The starting design is a nanobody (VHH) modelled against a mostly helical face of an Hpt domain-containing protein from the Telluria group. Every structure and binding outcome described here is computed rather than measured.

Target sequence: MAAPLDPNYRAHLQALGDMFAASVPARMAAIADALAPAGTPPDREQLARLQAALHTVAGSAGSFGFTVLGEQARRLEQAVRGLMNEHGGNMAGWPELLPQIQAYLDWASDNPRATTYLPHD

Starting nanobody: DVQLVESGGGLVQAGGSLRLSCAASGFTFKKRIMYWGRQAPGKGREWVSFITSIGAYAAYASSVKGRFTISRDNAKNTLYLQMNNLKPEDTALYYCAKGDDYGGTFRYSWGQGTQVTVSS

Here is the predicted structure of the unmutated complex.
Amino acid sequence: MAAPLDPNYRAHLQALGDMFAASVPARMAAIADALAPAGTPPDREQLARLQAALHTVAGSAGSFGFTVLGEQARRLEQAVRGLMNEHGGNMAGWPELLPQIQAYLDWASDNPRATTYLPHD
Amino acid sequence: DVQLVESGGGLVQAGGSLRLSCAASGFTFKKRIMYWGRQAPGKGREWVSFITSIGAYAAYASSVKGRFTISRDNAKNTLYLQMNNLKPEDTALYYCAKGDDYGGTFRYSWGQGTQVTVSS
């Protein structure tokens, strides 16, 4: 009943995954760049840039087999959106969120294909 | 026109150090994320490091982490790579780059490269 996979199908999937993997450093760099300047509570424009950079990873990584990379980007994106929606521009959650984003960047730089999220100590 | 001119390469013994420089012109350097890449003989080009536009964050390929340090001087439009504890496998043509995103397609604009040769 099930036909064996086309021999070229695996090669095509690998090529698509390799193309996405080659883009990961630039995607992490965009997230990191949106975090500057450090030590100042971000304004809404900075948060929007950060949200957009995380959204791009969250929306695409799973389609290329980078499920954990994408899931963690989604979690962080949702946290950023939460800050953007705080009444009165309250940034009380930022000091807790910033180190989580930094840990994600370090983890993703080491092995974006990892199937478990174990950020560095 | 965008110009990226690398310098500081050379021949060095294993365990030695070199500092690469990249002079940039033709774009607003301080607003751009900058990258180092390298290409060993017979191999494809690989990413080595990036540094954010104001230098607040940097990242490295696992093969060079702990040995290489990327930095930038936005007043001088210059990117640097300090390379310590060099190994023969670090032998490559080293390129700096700026990145461009055209409608979701990322492209590097590469310099001409500077040769680093590490003898055993």
């Amino acid at each position: 009943m099930a036909a064996p996979l086309d021999p070229n199908y695996r090669a095509h999937l690998q090529a698509l995954g390799d193309m996405f993997a080659a883009s990961v450093p630039a995607r992490m760099a965009a997230i990191a760049d949106a975090l500057a300047p450090a030590g100042t509570p971000p304004d809404r424009e900075q948060l929007a840039r950060l949200q957009a950079a995380l959204h791009t990873v969250a929306g695409s990584a799973g389609s290329f087999g980078f499920t954990v990379l994408g899931e963690q980007a989604r979690r962080l994106e949702q946290a950023v959106r939460g800050l953007m929606n705080e009444h009165g521009g309250n940034m009380a959650g930022w000091p807790e969120l910033l180190p989580q984003i930094q840990a994600y960047l370090d983890w993703a730089s080491d092995n974006p294909r990892a199937t478990t999220y174990l950020p560095h100590d | 026109d965008v110009q990226l001119v690398e310098s500081g390469g050379g021949l060095v013994q294993a365990g030695g150090s070199l500092r690469l420089s990249c002079a940039a012109s033709g774009f607003t350097f301080k607003k751009r994320i900058m990258y180092w890449g390298r290409q060993a003989p017979g191999k494809g080009r690989e990413w080595v490091s990036f540094i954010t536009s104001i230098g607040a964050y940097a990242a490295y390929a696992s093969s060079v982490k702990g040995r290489f340090t990327i930095s930038r001087d936005n007043a001088k439009n210059t990117l640097y790579l300090q390379m310590n504890n060099l190994k023969p496998e670090d032998t490559a043509l080293y390129y700096c780059a700026k990145g461009d995103d055209y409608g979701g397609t990322f492209r590097y604009s590469w310099g001409q490269g500077t040769q680093v040769t590490v003898s055993s």

Residues are numbered sequentially along each chain, not by an antibody scheme. The binder's CDR1 residues Ile33 and Tyr35 rest on target Ala29, with Ile33 also reaching Asp33. In CDR2, Phe50 covers target Pro25, Met28 and Ala29, while Thr52 meets target Ala32 and Asp33. Binder Ser53 hydrogen-bonds to that aspartate, and Ile54 touches target Pro37. Binder Tyr57 lies against target Ala32 and Leu105 and hydrogen-bonds to Asp106. From the framework, Trp47 contacts target Pro25, and Lys65 forms a salt bridge with target Asp110. CDR3 places Phe106 on target Ala26.

## Round 1: Ile54Asn

What is the expected affinity change for the Ile54Asn variant?

An increase over the starting design. Isoleucine leans on Pro37 in a target loop, whereas asparagine makes no lasting contact. A polar side chain may suit this partly exposed spot, but the contacts alone do not explain the gain. The mutation is carried forward.

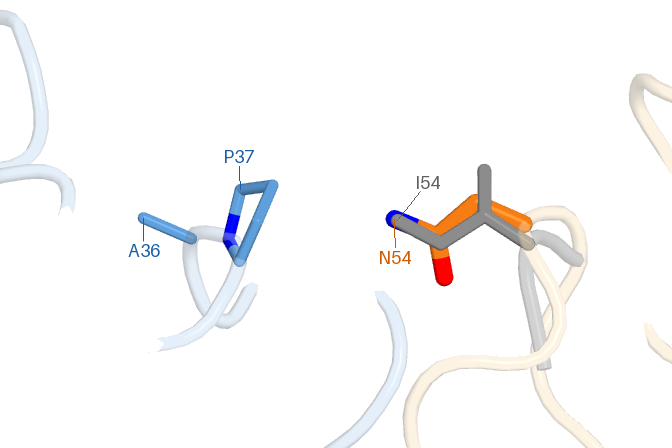
Ile54Asn beside target Ala36 and Pro37, with the old side chain in gray, the new one in orange and target residues in blue. Only one of the repeated predictions is pictured each time, with dashes for its possible hydrogen bonds; some don't hold up in repeat predictions, and the text doesn't count them.

## Round 2: Phe106Trp

What is the expected binding outcome of Phe106Trp?

Probably weaker binding than the best design so far. Both rings rest on target Ala26, so the larger indole finds no new partner and may simply fit less comfortably. Phe106 stays.

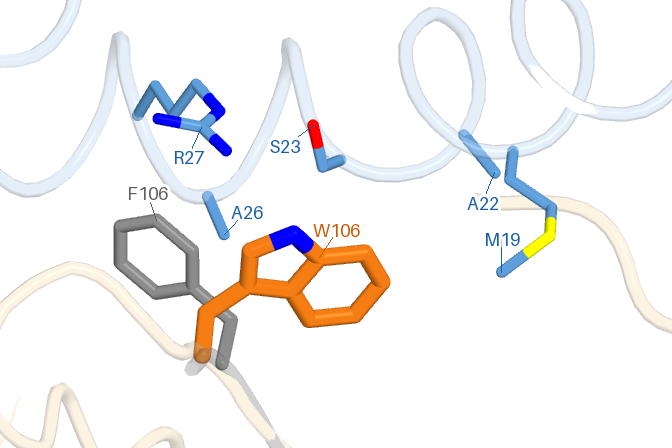
Phe106Trp with target Met19, Ala22, Ser23, Ala26 and Arg27.

## Round 3: Ile33Thr

Which way does the predicted affinity move with Ile33Thr?

Sharply downward. Isoleucine lies against target Ala29 and Asp33, while threonine keeps the alanine contact and hydrogen-bonds to the aspartate. That bond apparently cannot repay the loss of nonpolar surface, perhaps because both partners already bond well to water. Ile33 is retained.

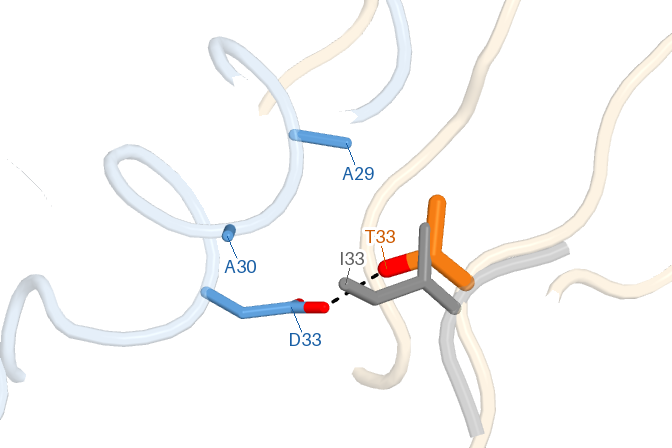
Ile33Thr with target Ala29, Ala30 and Asp33.

## Round 4: Phe50Arg

What affinity change is expected for the Phe50Arg variant?

A large decrease. In the best design so far, the ring covers target Pro25, Met28, Ala29 and Ala32. With arginine, the binder cannot be placed reliably, plausibly because this nonpolar patch offers nothing to offset a buried charge. Phe50 stays.

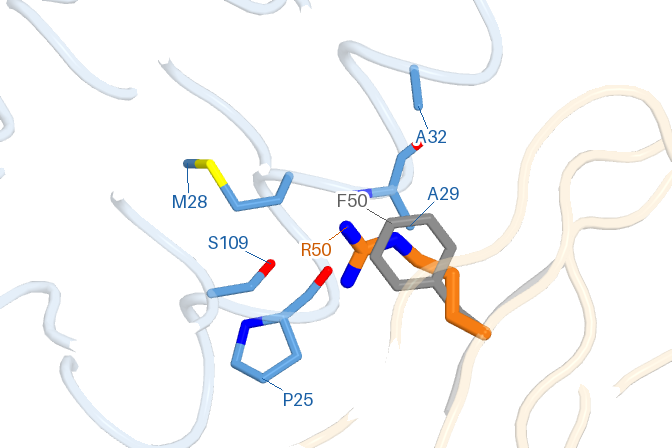
Phe50Arg laid onto the earlier design's pose, with target Pro25, Met28, Ala29, Ala32 and Ser109.

## Round 5: Thr52Ile

What binding outcome is expected from Thr52Ile?

Probably much weaker binding. Threonine sits against target Ala32 and Asp33, and the variant yields no trustworthy bound arrangement. Isoleucine replaces a hydroxyl with a larger, nonpolar ethyl group, so crowding and lost polarity are both possible causes. The mutation is dropped.

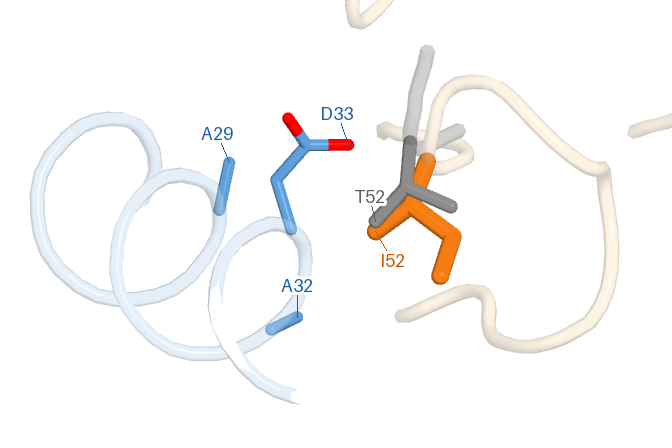
Thr52Ile with target Ala29, Ala32 and Asp33.

## Round 6: Phe50Val

In which direction does Phe50Val move the computed affinity?

Steeply downward. The ring's contacts with target Pro25, Met28, Ala29 and Ala32 give way to a complex too uncertain to interpret. Valine is nonpolar but short, which suggests that this patch needs reach as well as hydrophobicity. Phenylalanine is kept.

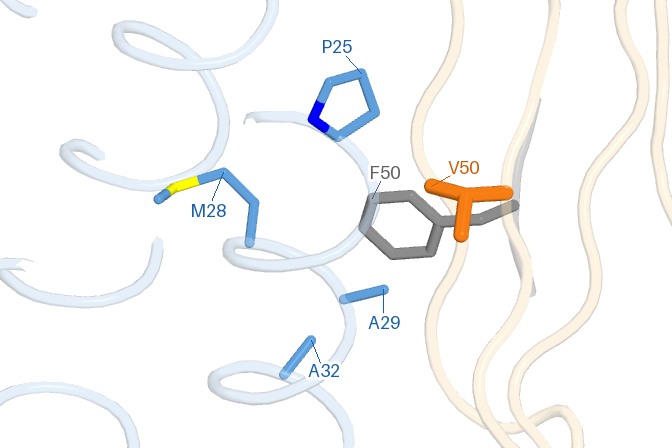
Phe50Val with target Pro25, Met28, Ala29 and Ala32.

## Round 7: Ser53Asp

What is the expected affinity change for Ser53Asp?

A decrease. Serine engages target Asp33 through backbone and side-chain hydrogen bonds. Aspartate preserves only the backbone bond and brings its own negative charge close to the target's, so repulsion probably adds to the loss. Ser53 remains.

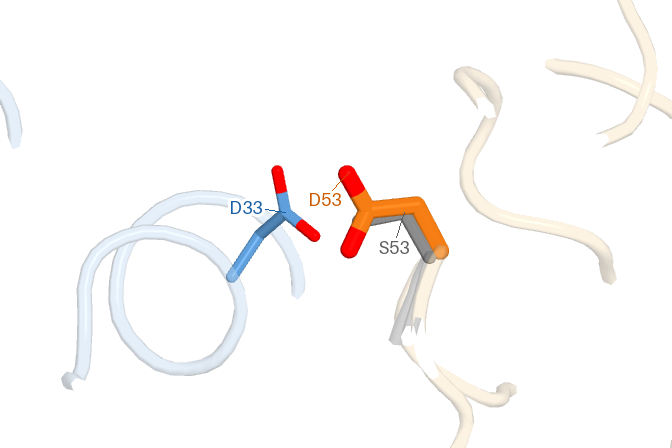
Ser53Asp beside target Asp33.

## Round 8: Phe50Pro

What is the expected binding outcome of Phe50Pro?

Probably greatly diminished binding. Where phenylalanine spans target Pro25, Met28, Ala29 and Ala32, proline leaves the binder without a dependable placement. Besides removing the aromatic ring, it restricts the backbone and lacks an amide hydrogen, which could disturb the binder's own strand. The variant is set aside.

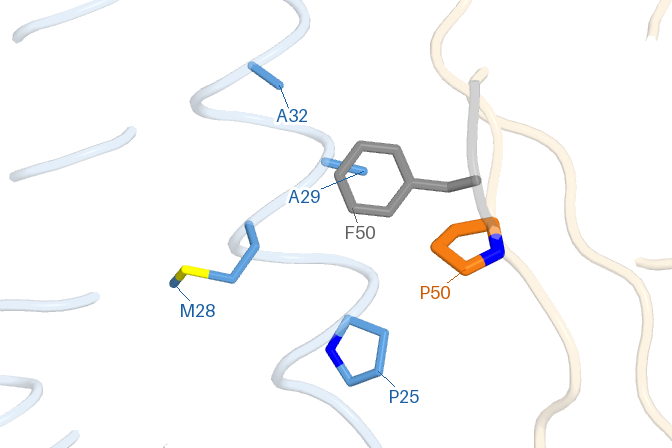
Phe50Pro with target Pro25, Met28, Ala29 and Ala32.

## Round 9: Tyr102Ser

Which way does the predicted affinity move with Tyr102Ser?

Upward. Neither residue at this CDR3 position touches the target consistently, so the contacts offer no explanation, and an effect on loop shape is only a conjecture. The best design so far now carries Ile54Asn/Tyr102Ser.

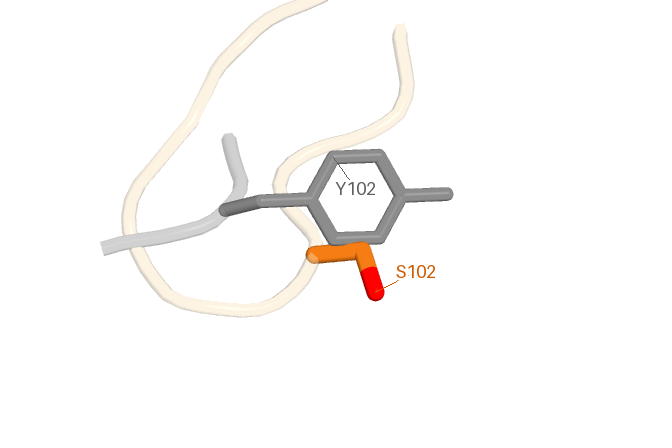
Tyr102Ser, with no target residue near enough to be drawn.

## Round 10: Ala59Leu

What affinity change is expected for the Ala59Leu variant?

An increase. Alanine at this CDR2 position only grazes target Ser109, while leucine reaches target Leu105, a natural hydrophobic partner.

Its neighbours adjust too. Binder Trp47 gains contact with target Ser109. Binder Tyr57 leaves target Ala32 and Leu105 and gives up its hydrogen bond to Asp106, settling instead against target Leu35 and bonding to the backbone of Ala36. The gain may come from the leucine pairing, the rearrangement or both. The best design so far becomes Ile54Asn/Ala59Leu/Tyr102Ser.

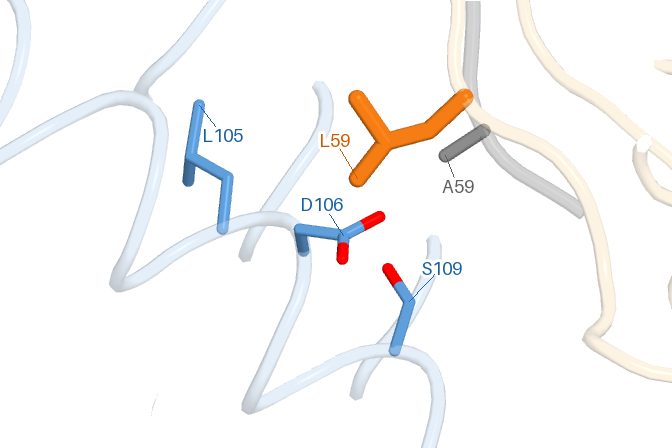
Ala59Leu with target Leu105, Asp106 and Ser109.

## Round 11: Phe106Ile

What binding outcome is expected from Phe106Ile?

Probably diminished binding. Isoleucine still meets target Ala26, but binder Tyr35 loses its contact with that alanine, and binder Trp47 parts from target Ser109. Since tryptophan also fares worse here, the size and flat shape of a phenyl ring may help seat the surrounding interface. Phe106 is retained.

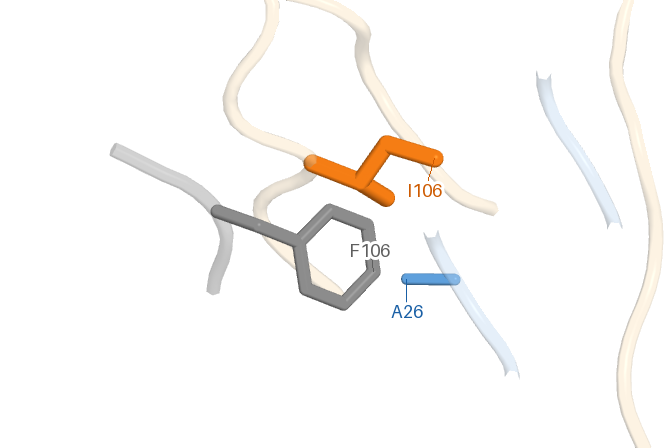
Phe106Ile beside target Ala26.

## Round 12: Ile33Ala

Where does Ile33Ala take the modelled affinity?

Far downward. Alanine merely brushes target Ala29 and Asp33, against which isoleucine fits closely. Binder Leu59 picks up a contact with target Asp106, but this seems to be poor compensation. As with threonine, the likely cost is lost nonpolar bulk over the helix. Ile33 stays.

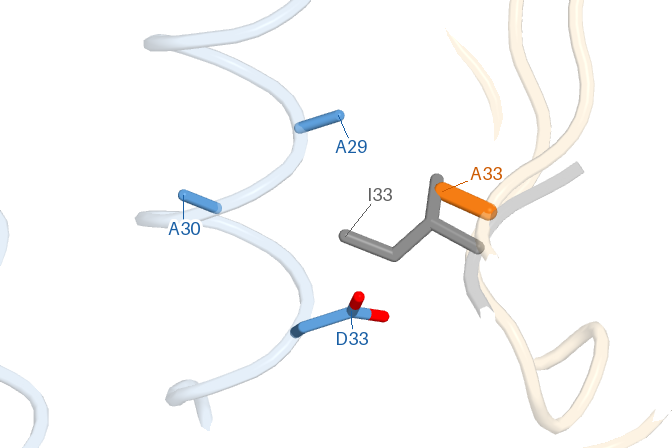
Ile33Ala with target Ala29, Ala30 and Asp33.

## Round 13: Ile33Lys

What is the expected affinity change for Ile33Lys?

A large decrease. Lysine might look like a partner for target Asp33, yet no reliable complex emerges. A flexible, charged chain probably cannot reproduce the compact fit of isoleucine against target Ala29 and Asp33. The mutation is not kept.

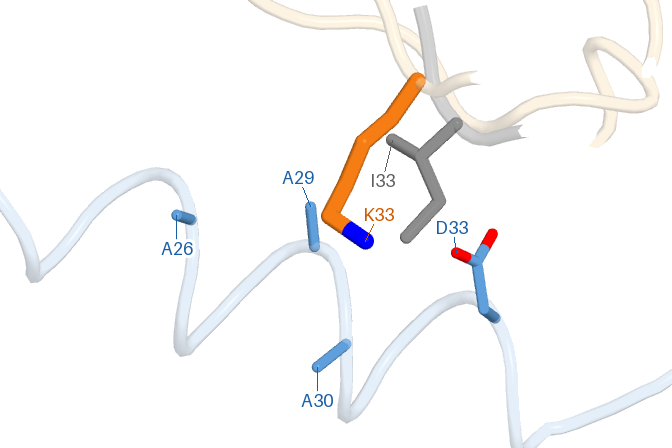
Ile33Lys with target Ala26, Ala29, Ala30 and Asp33.

## Round 14: Phe50Val

What is the expected binding outcome of Phe50Val now that the binder carries Leu59 and Ser102?

Probably much weaker binding, as before. This time the contacts can be read: phenylalanine covers target Met28, Ala29 and Ala32, while valine reaches only Ala29. Binder Leu59 gains target Met28, but binder Tyr35 loses target Ala29. This supports the inference that valine is too small for the patch, and Phe50 remains.

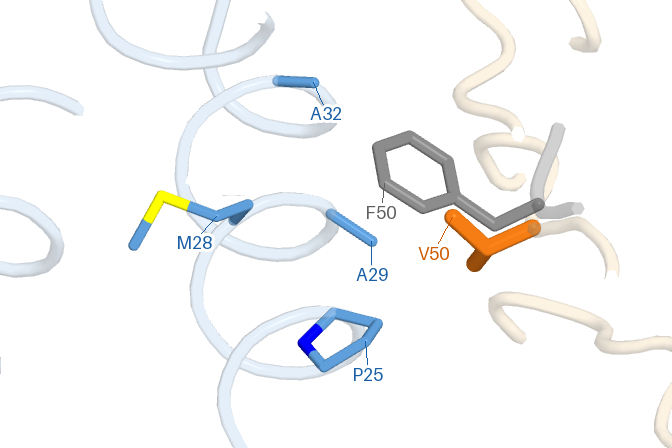
Phe50Val in the Leu59-bearing binder, with target Pro25, Met28, Ala29 and Ala32.

## Round 15: Tyr57Phe

Which way does the predicted affinity move with Tyr57Phe?

Downward. Tyrosine rests on target Leu35 and hydrogen-bonds to the backbone of Ala36. Without the hydroxyl, the ring lies against target Ala32 and Gln102 instead. The hydroxyl therefore appears to anchor the ring at the target loop, and Tyr57 is kept.

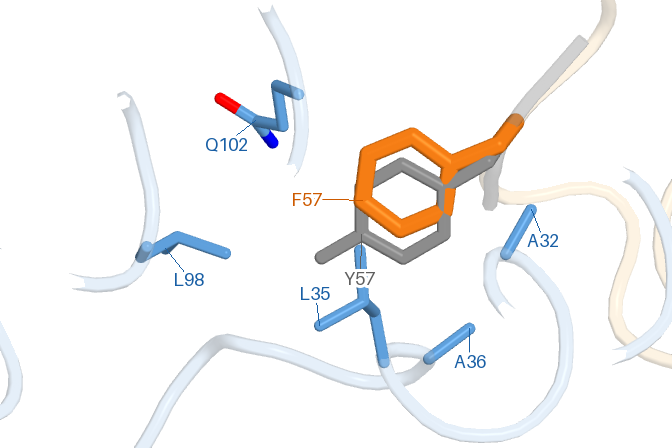
Tyr57Phe with target Ala32, Leu35, Ala36, Leu98 and Gln102.

## Round 16: Thr52Arg

What affinity change is expected for the Thr52Arg variant?

A large decrease. Threonine fits against target Ala32 and Asp33, whereas arginine leaves the binding geometry unresolved despite its complementary charge. Taken with the isoleucine result, this suggests little room for a larger side chain, charged or nonpolar. Thr52 stays.

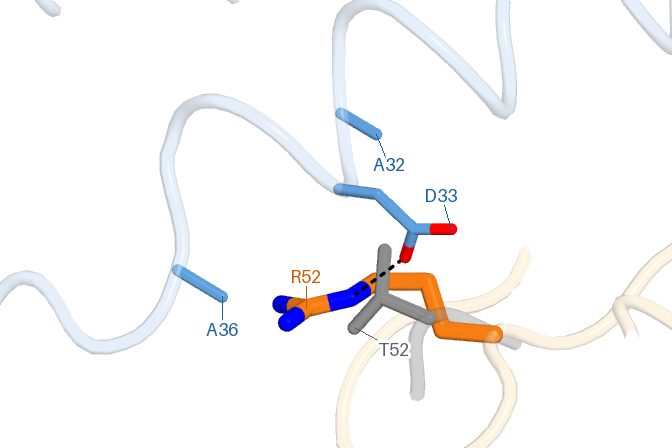
Thr52Arg with target Ala32, Asp33 and Ala36.

## Round 17: Phe50Trp

What is the expected binding outcome of Phe50Trp?

Probably unchanged binding. Tryptophan preserves the contacts with target Met28, Ala29 and Ala32, and it also touches Pro25 and hydrogen-bonds to its backbone. Binder Leu59 additionally meets target Asp106. These additions bring no clear predicted benefit, suggesting that either aromatic ring covers the patch adequately. The best design so far keeps Phe50.

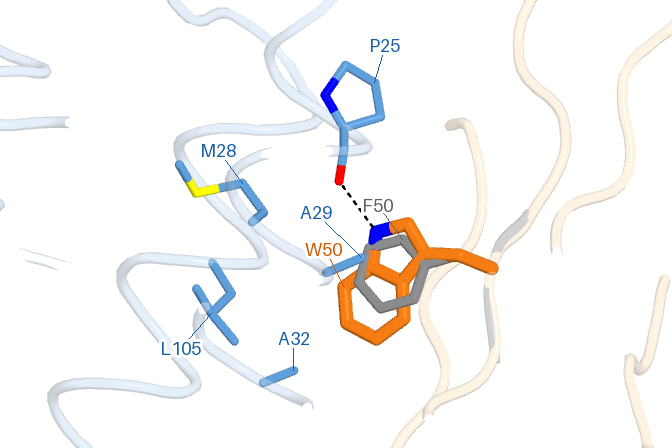
Phe50Trp with target Pro25, Met28, Ala29, Ala32 and Leu105.

## Round 18: Leu59Val

In which direction does Leu59Val move the computed affinity?

Downward. Leucine presses against target Leu105, while the shorter valine only skims Leu105, Asp106 and Ser109. The salt bridge between binder Lys65 and target Asp110 also disappears. Like alanine, valine seems to lack the reach for this helix, so Leu59 is retained.

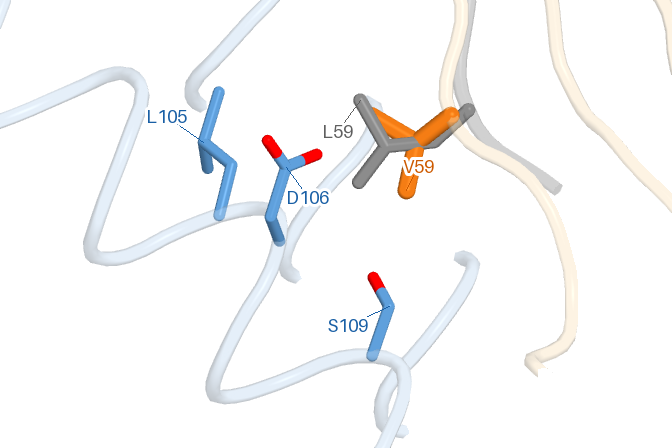
Leu59Val with target Leu105, Asp106 and Ser109.

## The resulting design

The best design overall is Ile54Asn/Ala59Leu/Tyr102Ser. It is predicted to bind far better than the starting design, and its interface is modelled with confidence.

Final sequence: DVQLVESGGGLVQAGGSLRLSCAASGFTFKKRIMYWGRQAPGKGREWVSFITSNGAYALYASSVKGRFTISRDNAKNTLYLQMNNLKPEDTALYYCAKGDDSGGTFRYSWGQGTQVTVSS

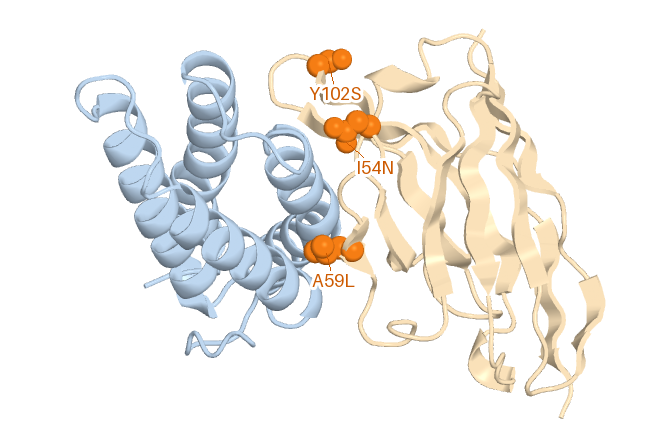
The whole final complex, with the target in pale blue, the binder in pale orange and the side chains of Asn54, Leu59 and Ser102 as orange spheres.

## What this target wants

The predictions favor close nonpolar cover over the target helix from Pro25 to Asp33. On the binder, that means an aromatic ring at position 50, either phenylalanine or tryptophan, with isoleucine at 33 and phenylalanine at 106. Around target Asp33, they favor the small, neutral hydroxyl side chains of binder Thr52 and Ser53.

Further out, they favor a leucine at binder position 59, long enough to reach target Leu105, and a tyrosine at 57 whose hydroxyl can bond to the target loop. Binder Asn54 and Ser102 are preferred to their bulkier predecessors, although neither holds a steady contact. Binder Tyr35, Trp47 and Lys65 also belong to the modelled interface, but no round tests them.

The predictions disfavor shrinking binder positions 33, 50 or 59, enlarging 52, and placing proline at 50. They also disfavor positive charge at 33, 50 or 52 and negative charge at 53. On this largely nonpolar face, the prospect of a new hydrogen bond or charge pair appears to be a poor reason to give up a close fit.